Client: The target is the flagellar protein FliJ from Thioalkalivibrio sp., and the binder is a nanobody, numbered sequentially along its chain.

Target: MTRSKRMQPVARVAENRQQDAARTLGERQRALEEQLRRLEQLTEYRGDYASRFEDGAEWIGLNVRDYRLFLSRLNEAIEEQAARVERARAELEKSHGRWTECRVRQDAVGKAMDRFEEEERLEEKRRDQAENDEFGQRGGPPRR

Starting binder: EVQLVESGGGLVQAGGSLRLSCVASGITVSDSLMAWYRQPPGNERDWVATIAMSVIDYADSVKGRFTVSRDNAKNTLYLQMNSLEPEDTATYYCWDMKRDIWGQGTLVTVSS

Where does the nanobody sit?

Consultant: On two helical stretches of the target, roughly Arg37 to Arg52 and Arg65 to Ala77, and the loop between them. All structures and outcomes here are computed, not measured.

Client: Weaker or stronger: the binder with Met53Ser in CDR2?

Consultant: Neither, by prediction, so methionine stays. It lies against the target's Arg38, Gln41, Leu42 and Tyr45, while serine reaches only Tyr45. Those extra contacts apparently contribute little.

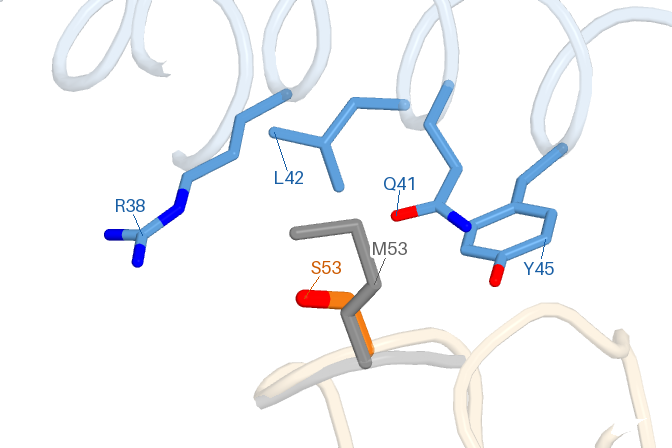
Met53Ser near target Arg38, Gln41, Leu42 and Tyr45, with the old side chain gray, the new orange and target residues blue. Each close-up shows one of several predicted models, with close polar atoms joined by dashes; some don't hold up in repeat predictions, and the text doesn't count them.

Client: Should Leu33Pro, Thr50Tyr, Ile56Leu and Asp100Ser together be avoided?

Consultant: Yes, predicted binding drops sharply, with no reliable pose. The substitutions disturb Leu33's contact with target Tyr45 and Tyr49, Thr50's with Phe70, and Asp100's salt bridge to Arg52, so no single culprit emerges.

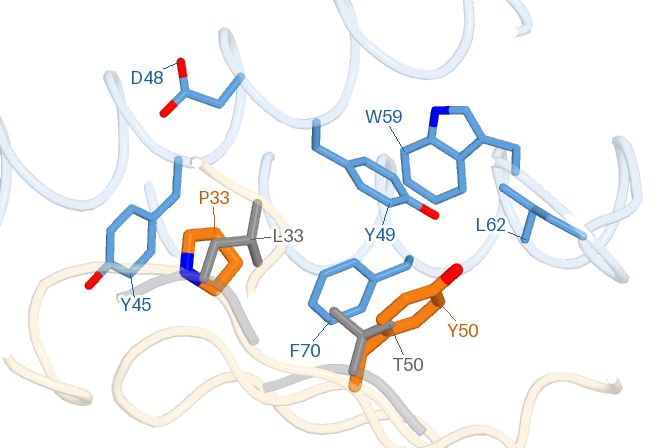
Leu33Pro and Thr50Tyr near target Tyr45, Tyr49 and Phe70.

Client: Would you expect Asp31Phe with Ala52Glu to help engagement?

Consultant: No, it should hinder it badly, and the placement becomes uncertain. Phenylalanine cannot keep Asp31's hydrogen bond to target Gln41, and glutamate puts a charge where alanine meets Tyr45. Either could be responsible.

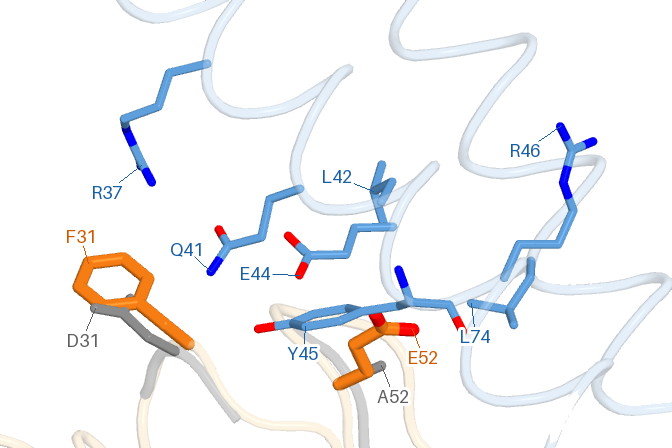
Asp31Phe and Ala52Glu, overlaid on the earlier pose, near target Gln41 and Tyr45.

Client: How does Asp57Thr compare with the running best in affinity?

Consultant: It outperforms it in the prediction and becomes the running best. This CDR2 position loses a salt bridge to target Arg73 but now rests against Leu69 as well as Phe70 and Arg73. A small, uncharged side chain seems to suit this largely hydrophobic patch.

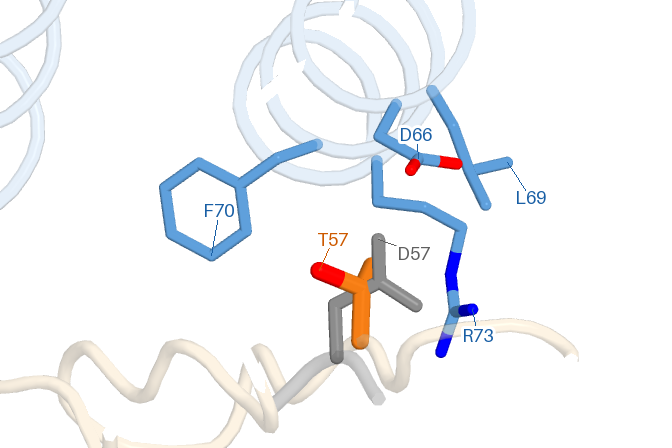
Asp57Thr near target Leu69, Phe70 and Arg73.

Client: Weaker or stronger with Ala52Tyr?

Consultant: Much weaker, as modelled, with no convincing pose. The binder's alanine sits against target Tyr45, where a large, rigid ring may not fit.

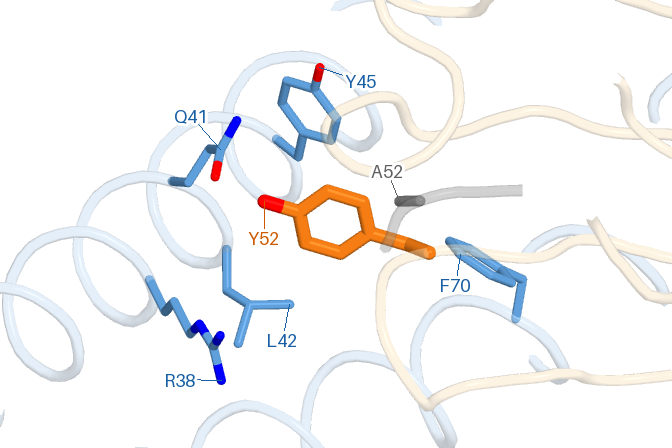
Ala52Tyr near target Leu42, Tyr45 and Phe70.

Client: Should Ala52Leu with Lys98Arg be avoided?

Consultant: No, the pair boosts predicted binding and is carried forward. Leu52 keeps the contact with target Tyr45. In CDR3, Lys98 only leans on Asp48 in the previous design, whereas Arg98 forms a salt bridge with it, touches Tyr45 and makes a backbone hydrogen bond to Arg52. The binder's Met97 also gains contacts, though Met53, Trp95 and Asp100 lose some. The credit cannot be split between the substitutions.

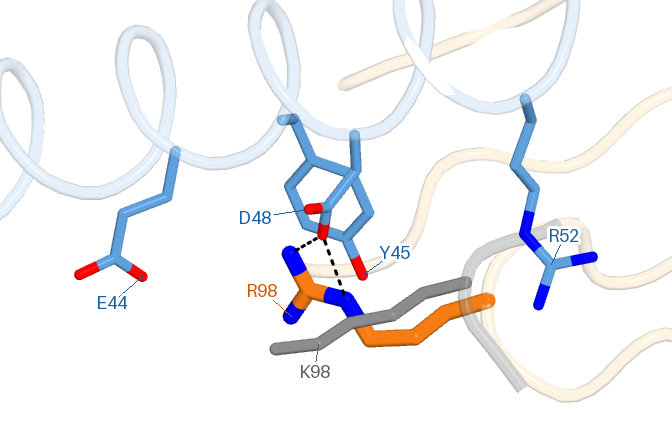
Lys98Arg near target Tyr45, Asp48 and Arg52.

Client: Would you expect Met97Trp to help?

Consultant: No, it should hinder engagement. Both side chains contact target Tyr45, Asp48, Tyr49 and Arg52, but tryptophan misses Trp59. That loss may matter, although new contacts appear elsewhere.

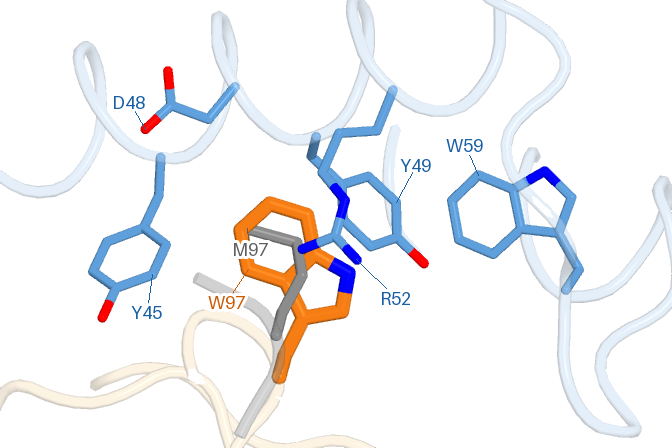
Met97Trp near target Tyr45, Tyr49, Arg52 and Trp59.

Client: How does Thr57Ile compare with the running best?

Consultant: Its predicted affinity falls short. Isoleucine keeps target Leu69 and Phe70 and also touches Arg73, while the binder's Met53 loses Gln41. The contacts give no clear explanation, but extra hydrophobic bulk alone seems no advantage.

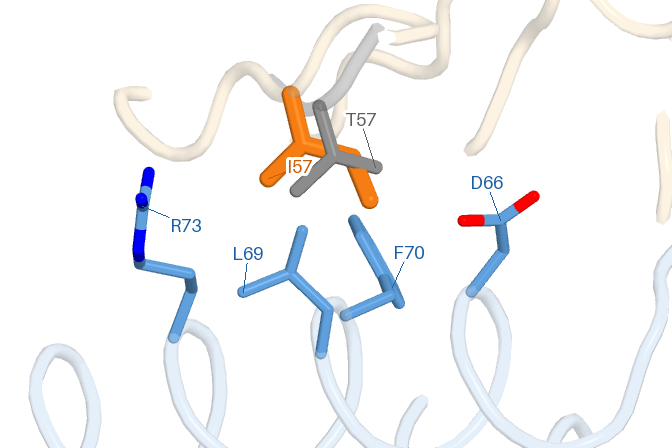
Thr57Ile near target Leu69, Phe70 and Arg73.

Client: Weaker or stronger with Asp100Trp?

Consultant: Far weaker in the prediction, and no dependable pose results. Asp100 only grazes target Arg52 by now, so lost contacts hardly explain it. Tryptophan might disturb the shape of CDR3.

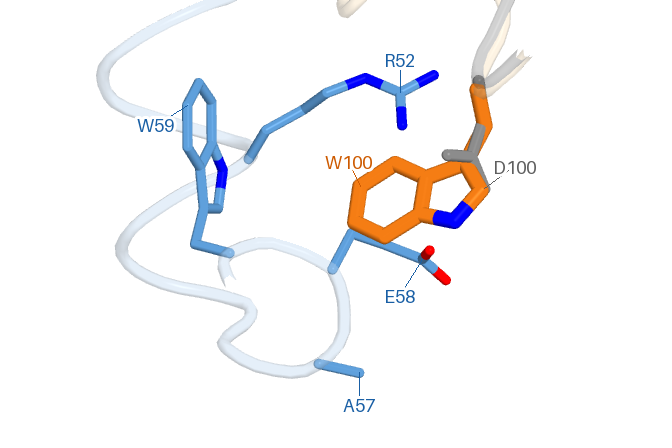
Asp100Trp, overlaid on the earlier pose, near target Arg52 and Trp59.

Client: Should Leu33Gln, Val55Asp, Arg99Lys and Asp100Ser together be avoided?

Consultant: Yes, computed binding drops steeply and the pose is unresolved. Leu33 meets target Tyr45, Tyr49 and Phe70, and Val55 meets Phe70, Arg73 and Leu74. Making both polar plausibly costs more than changing the two peripheral CDR3 residues, though none is isolated.

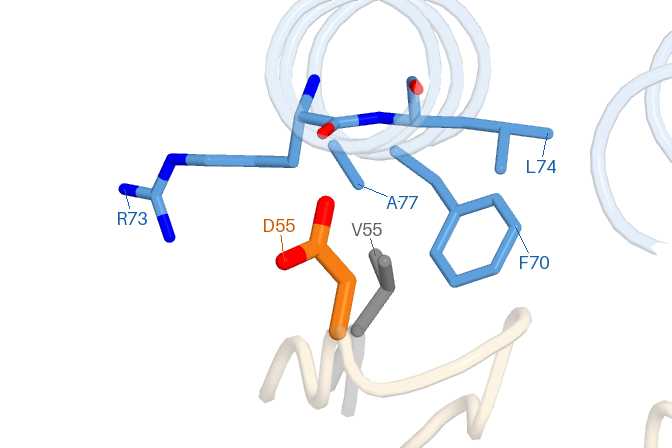
Val55Asp, overlaid on the earlier pose, near target Phe70, Arg73 and Leu74.

Client: Would you expect Arg98Asp to help?

Consultant: No, it should hinder engagement severely, leaving no credible pose. It replaces the salt bridge partner of target Asp48 with a negative charge, which both Asp48 and nearby Glu44 would probably repel.

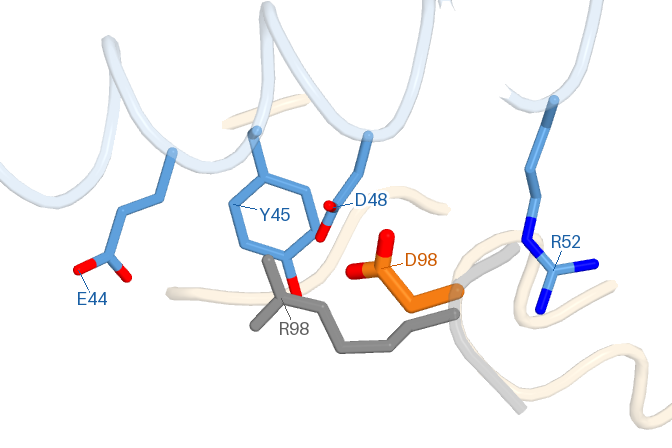
Arg98Asp, overlaid on the earlier pose, near target Glu44 and Asp48.

Client: How does Thr57Trp with Arg98Trp compare with the running best?

Consultant: It falls far short in predicted affinity, with no settled placement. Trp98 cannot form the salt bridge to target Asp48, and Trp57 may crowd Leu69 and Phe70. Both could contribute.

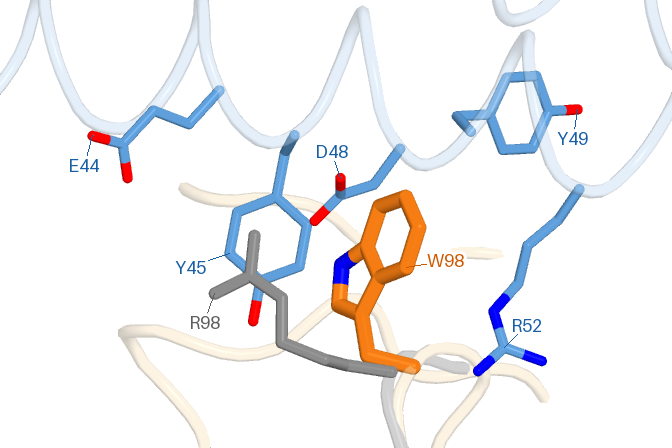
Arg98Trp, overlaid on the earlier pose, near target Tyr45, Asp48 and Arg52.

Client: Weaker or stronger with Val55Met?

Consultant: Much weaker, as computed. Valine nestles against target Phe70, Arg73 and Leu74, while methionine loses Arg73 and extends to Ala77. A short, branched side chain may fit better, though that small shift hardly accounts for the size of the drop.

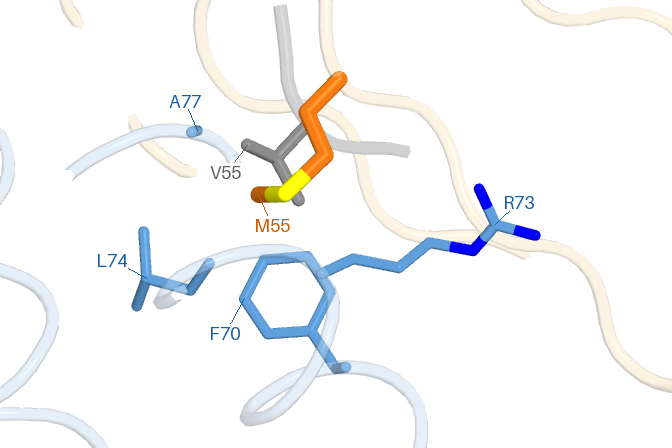
Val55Met near target Phe70, Arg73, Leu74 and Ala77.

Client: Should Ser32Gln, Leu52Arg, Arg98Tyr and Arg99Thr together be avoided?

Consultant: Yes, predicted binding plunges, and the model cannot place the binder confidently. Ser32 and Arg99 make little contact, so the likelier causes are a long, charged residue beside target Tyr45 and the lost salt bridge to Asp48.

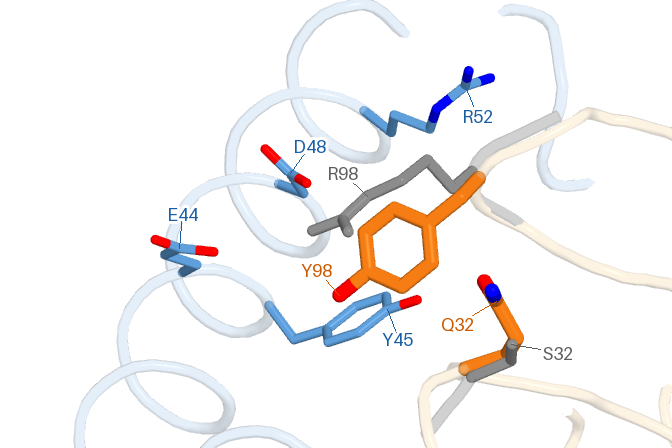
Ser32Gln and Arg98Tyr, overlaid on the earlier pose, near target Tyr45 and Asp48.

Client: Would you expect Asp31Ala, Ser32Arg, Leu52Phe and Arg98Asn to help?

Consultant: No, together they should hinder engagement greatly, and no trustworthy pose emerges. Asparagine gives up the charge pairing with target Asp48, while arginine and phenylalanine add bulk near Tyr45. Their separate effects are unclear.

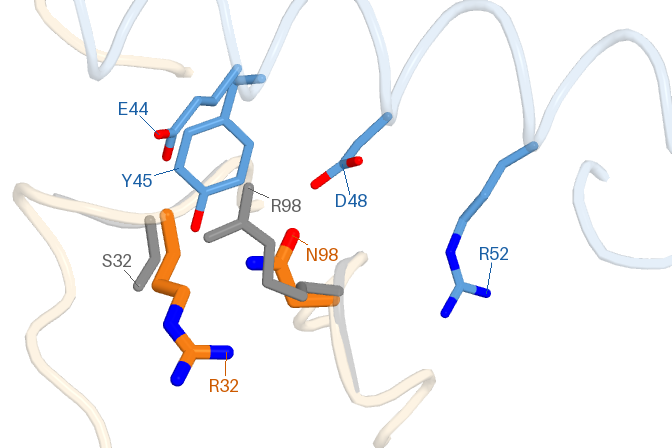
Ser32Arg and Arg98Asn, overlaid on the earlier pose, near target Tyr45 and Asp48.

Client: How does the variant with Asp31Leu, Leu33Met, Met53Gln and Met97Trp compare with the running best?

Consultant: It comes out ahead in predicted affinity and takes over. In CDR1, Leu31 trades a backbone hydrogen bond to target Tyr45 for contact with Arg37 and Arg38. Met33 keeps Tyr45, Tyr49 and Phe70 and adds a backbone hydrogen bond to Tyr45. Gln53 loses Gln41 but hydrogen-bonds to the backbone of Arg38, and Trp97 again misses Trp59. Elsewhere, the binder's Leu52 reaches Leu42, and Ile56 gains a backbone hydrogen bond to Arg73. Since Met97Trp alone is unfavorable, its partners may offset it or help it fit.

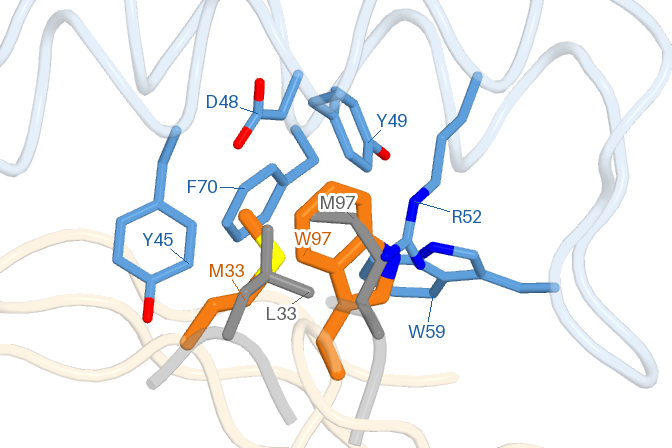
Leu33Met and Met97Trp near target Tyr45, Tyr49, Arg52 and Phe70.

Client: Weaker or stronger with Leu52Phe?

Consultant: Far weaker by prediction, with no reliable pose. Leucine fits against target Leu42 and Tyr45. As with tyrosine earlier, an aromatic ring is probably too bulky or rigid here.

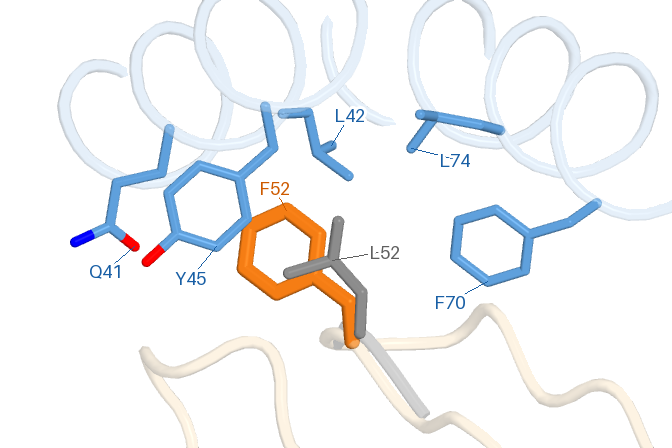
Leu52Phe near target Leu42, Tyr45 and Phe70.

Client: Which design is best overall?

Consultant: The one from round sixteen, predicted to bind far better than the start, with a confidently modelled interface. It carries Asp31Leu, Leu33Met, Ala52Leu, Met53Gln, Asp57Thr, Met97Trp and Lys98Arg.

Final binder: EVQLVESGGGLVQAGGSLRLSCVASGITVSLSMMAWYRQPPGNERDWVATILQSVITYADSVKGRFTVSRDNAKNTLYLQMNSLEPEDTATYYCWDWRRDIWGQGTLVTVSS

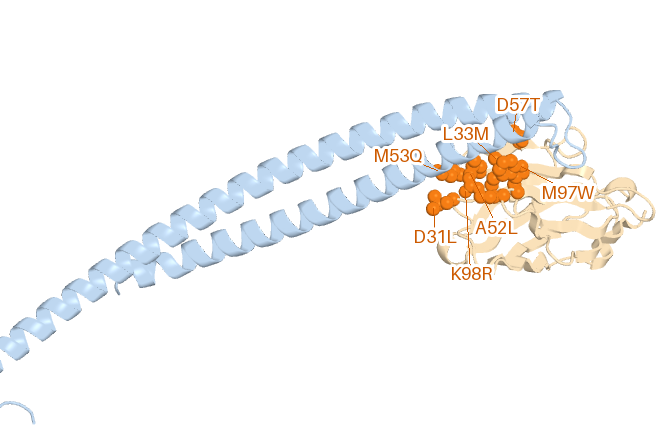
The whole final complex, target pale blue and binder pale orange, with side chains that differ from the start as orange spheres.

Client: What does this target want from a binder?

Consultant: The predictions favor moderately sized, uncharged side chains over its hydrophobic patch of Leu42, Tyr45, Tyr49, Leu69, Phe70 and Leu74. On the binder, that means leucine or methionine at 33, leucine or alanine at 52, valine at 55 and threonine at 57. They also favor a positive charge at 98, with arginine facing target Asp48.

Binder position 97 covers target Tyr45 through Arg52 with methionine or tryptophan, although tryptophan appears in an improved design only alongside Leu31, Met33 and Gln53. Position 53 seems more tolerant. The framework contributes too, with Tyr37 on target Ile60, Trp47 on Leu62 and Asp60 paired with Arg65.

The clearest things to avoid, by prediction, are aromatic rings at 52, methionine at 55, aspartate at 98 and tryptophan at 100, with a smaller penalty for isoleucine at 57.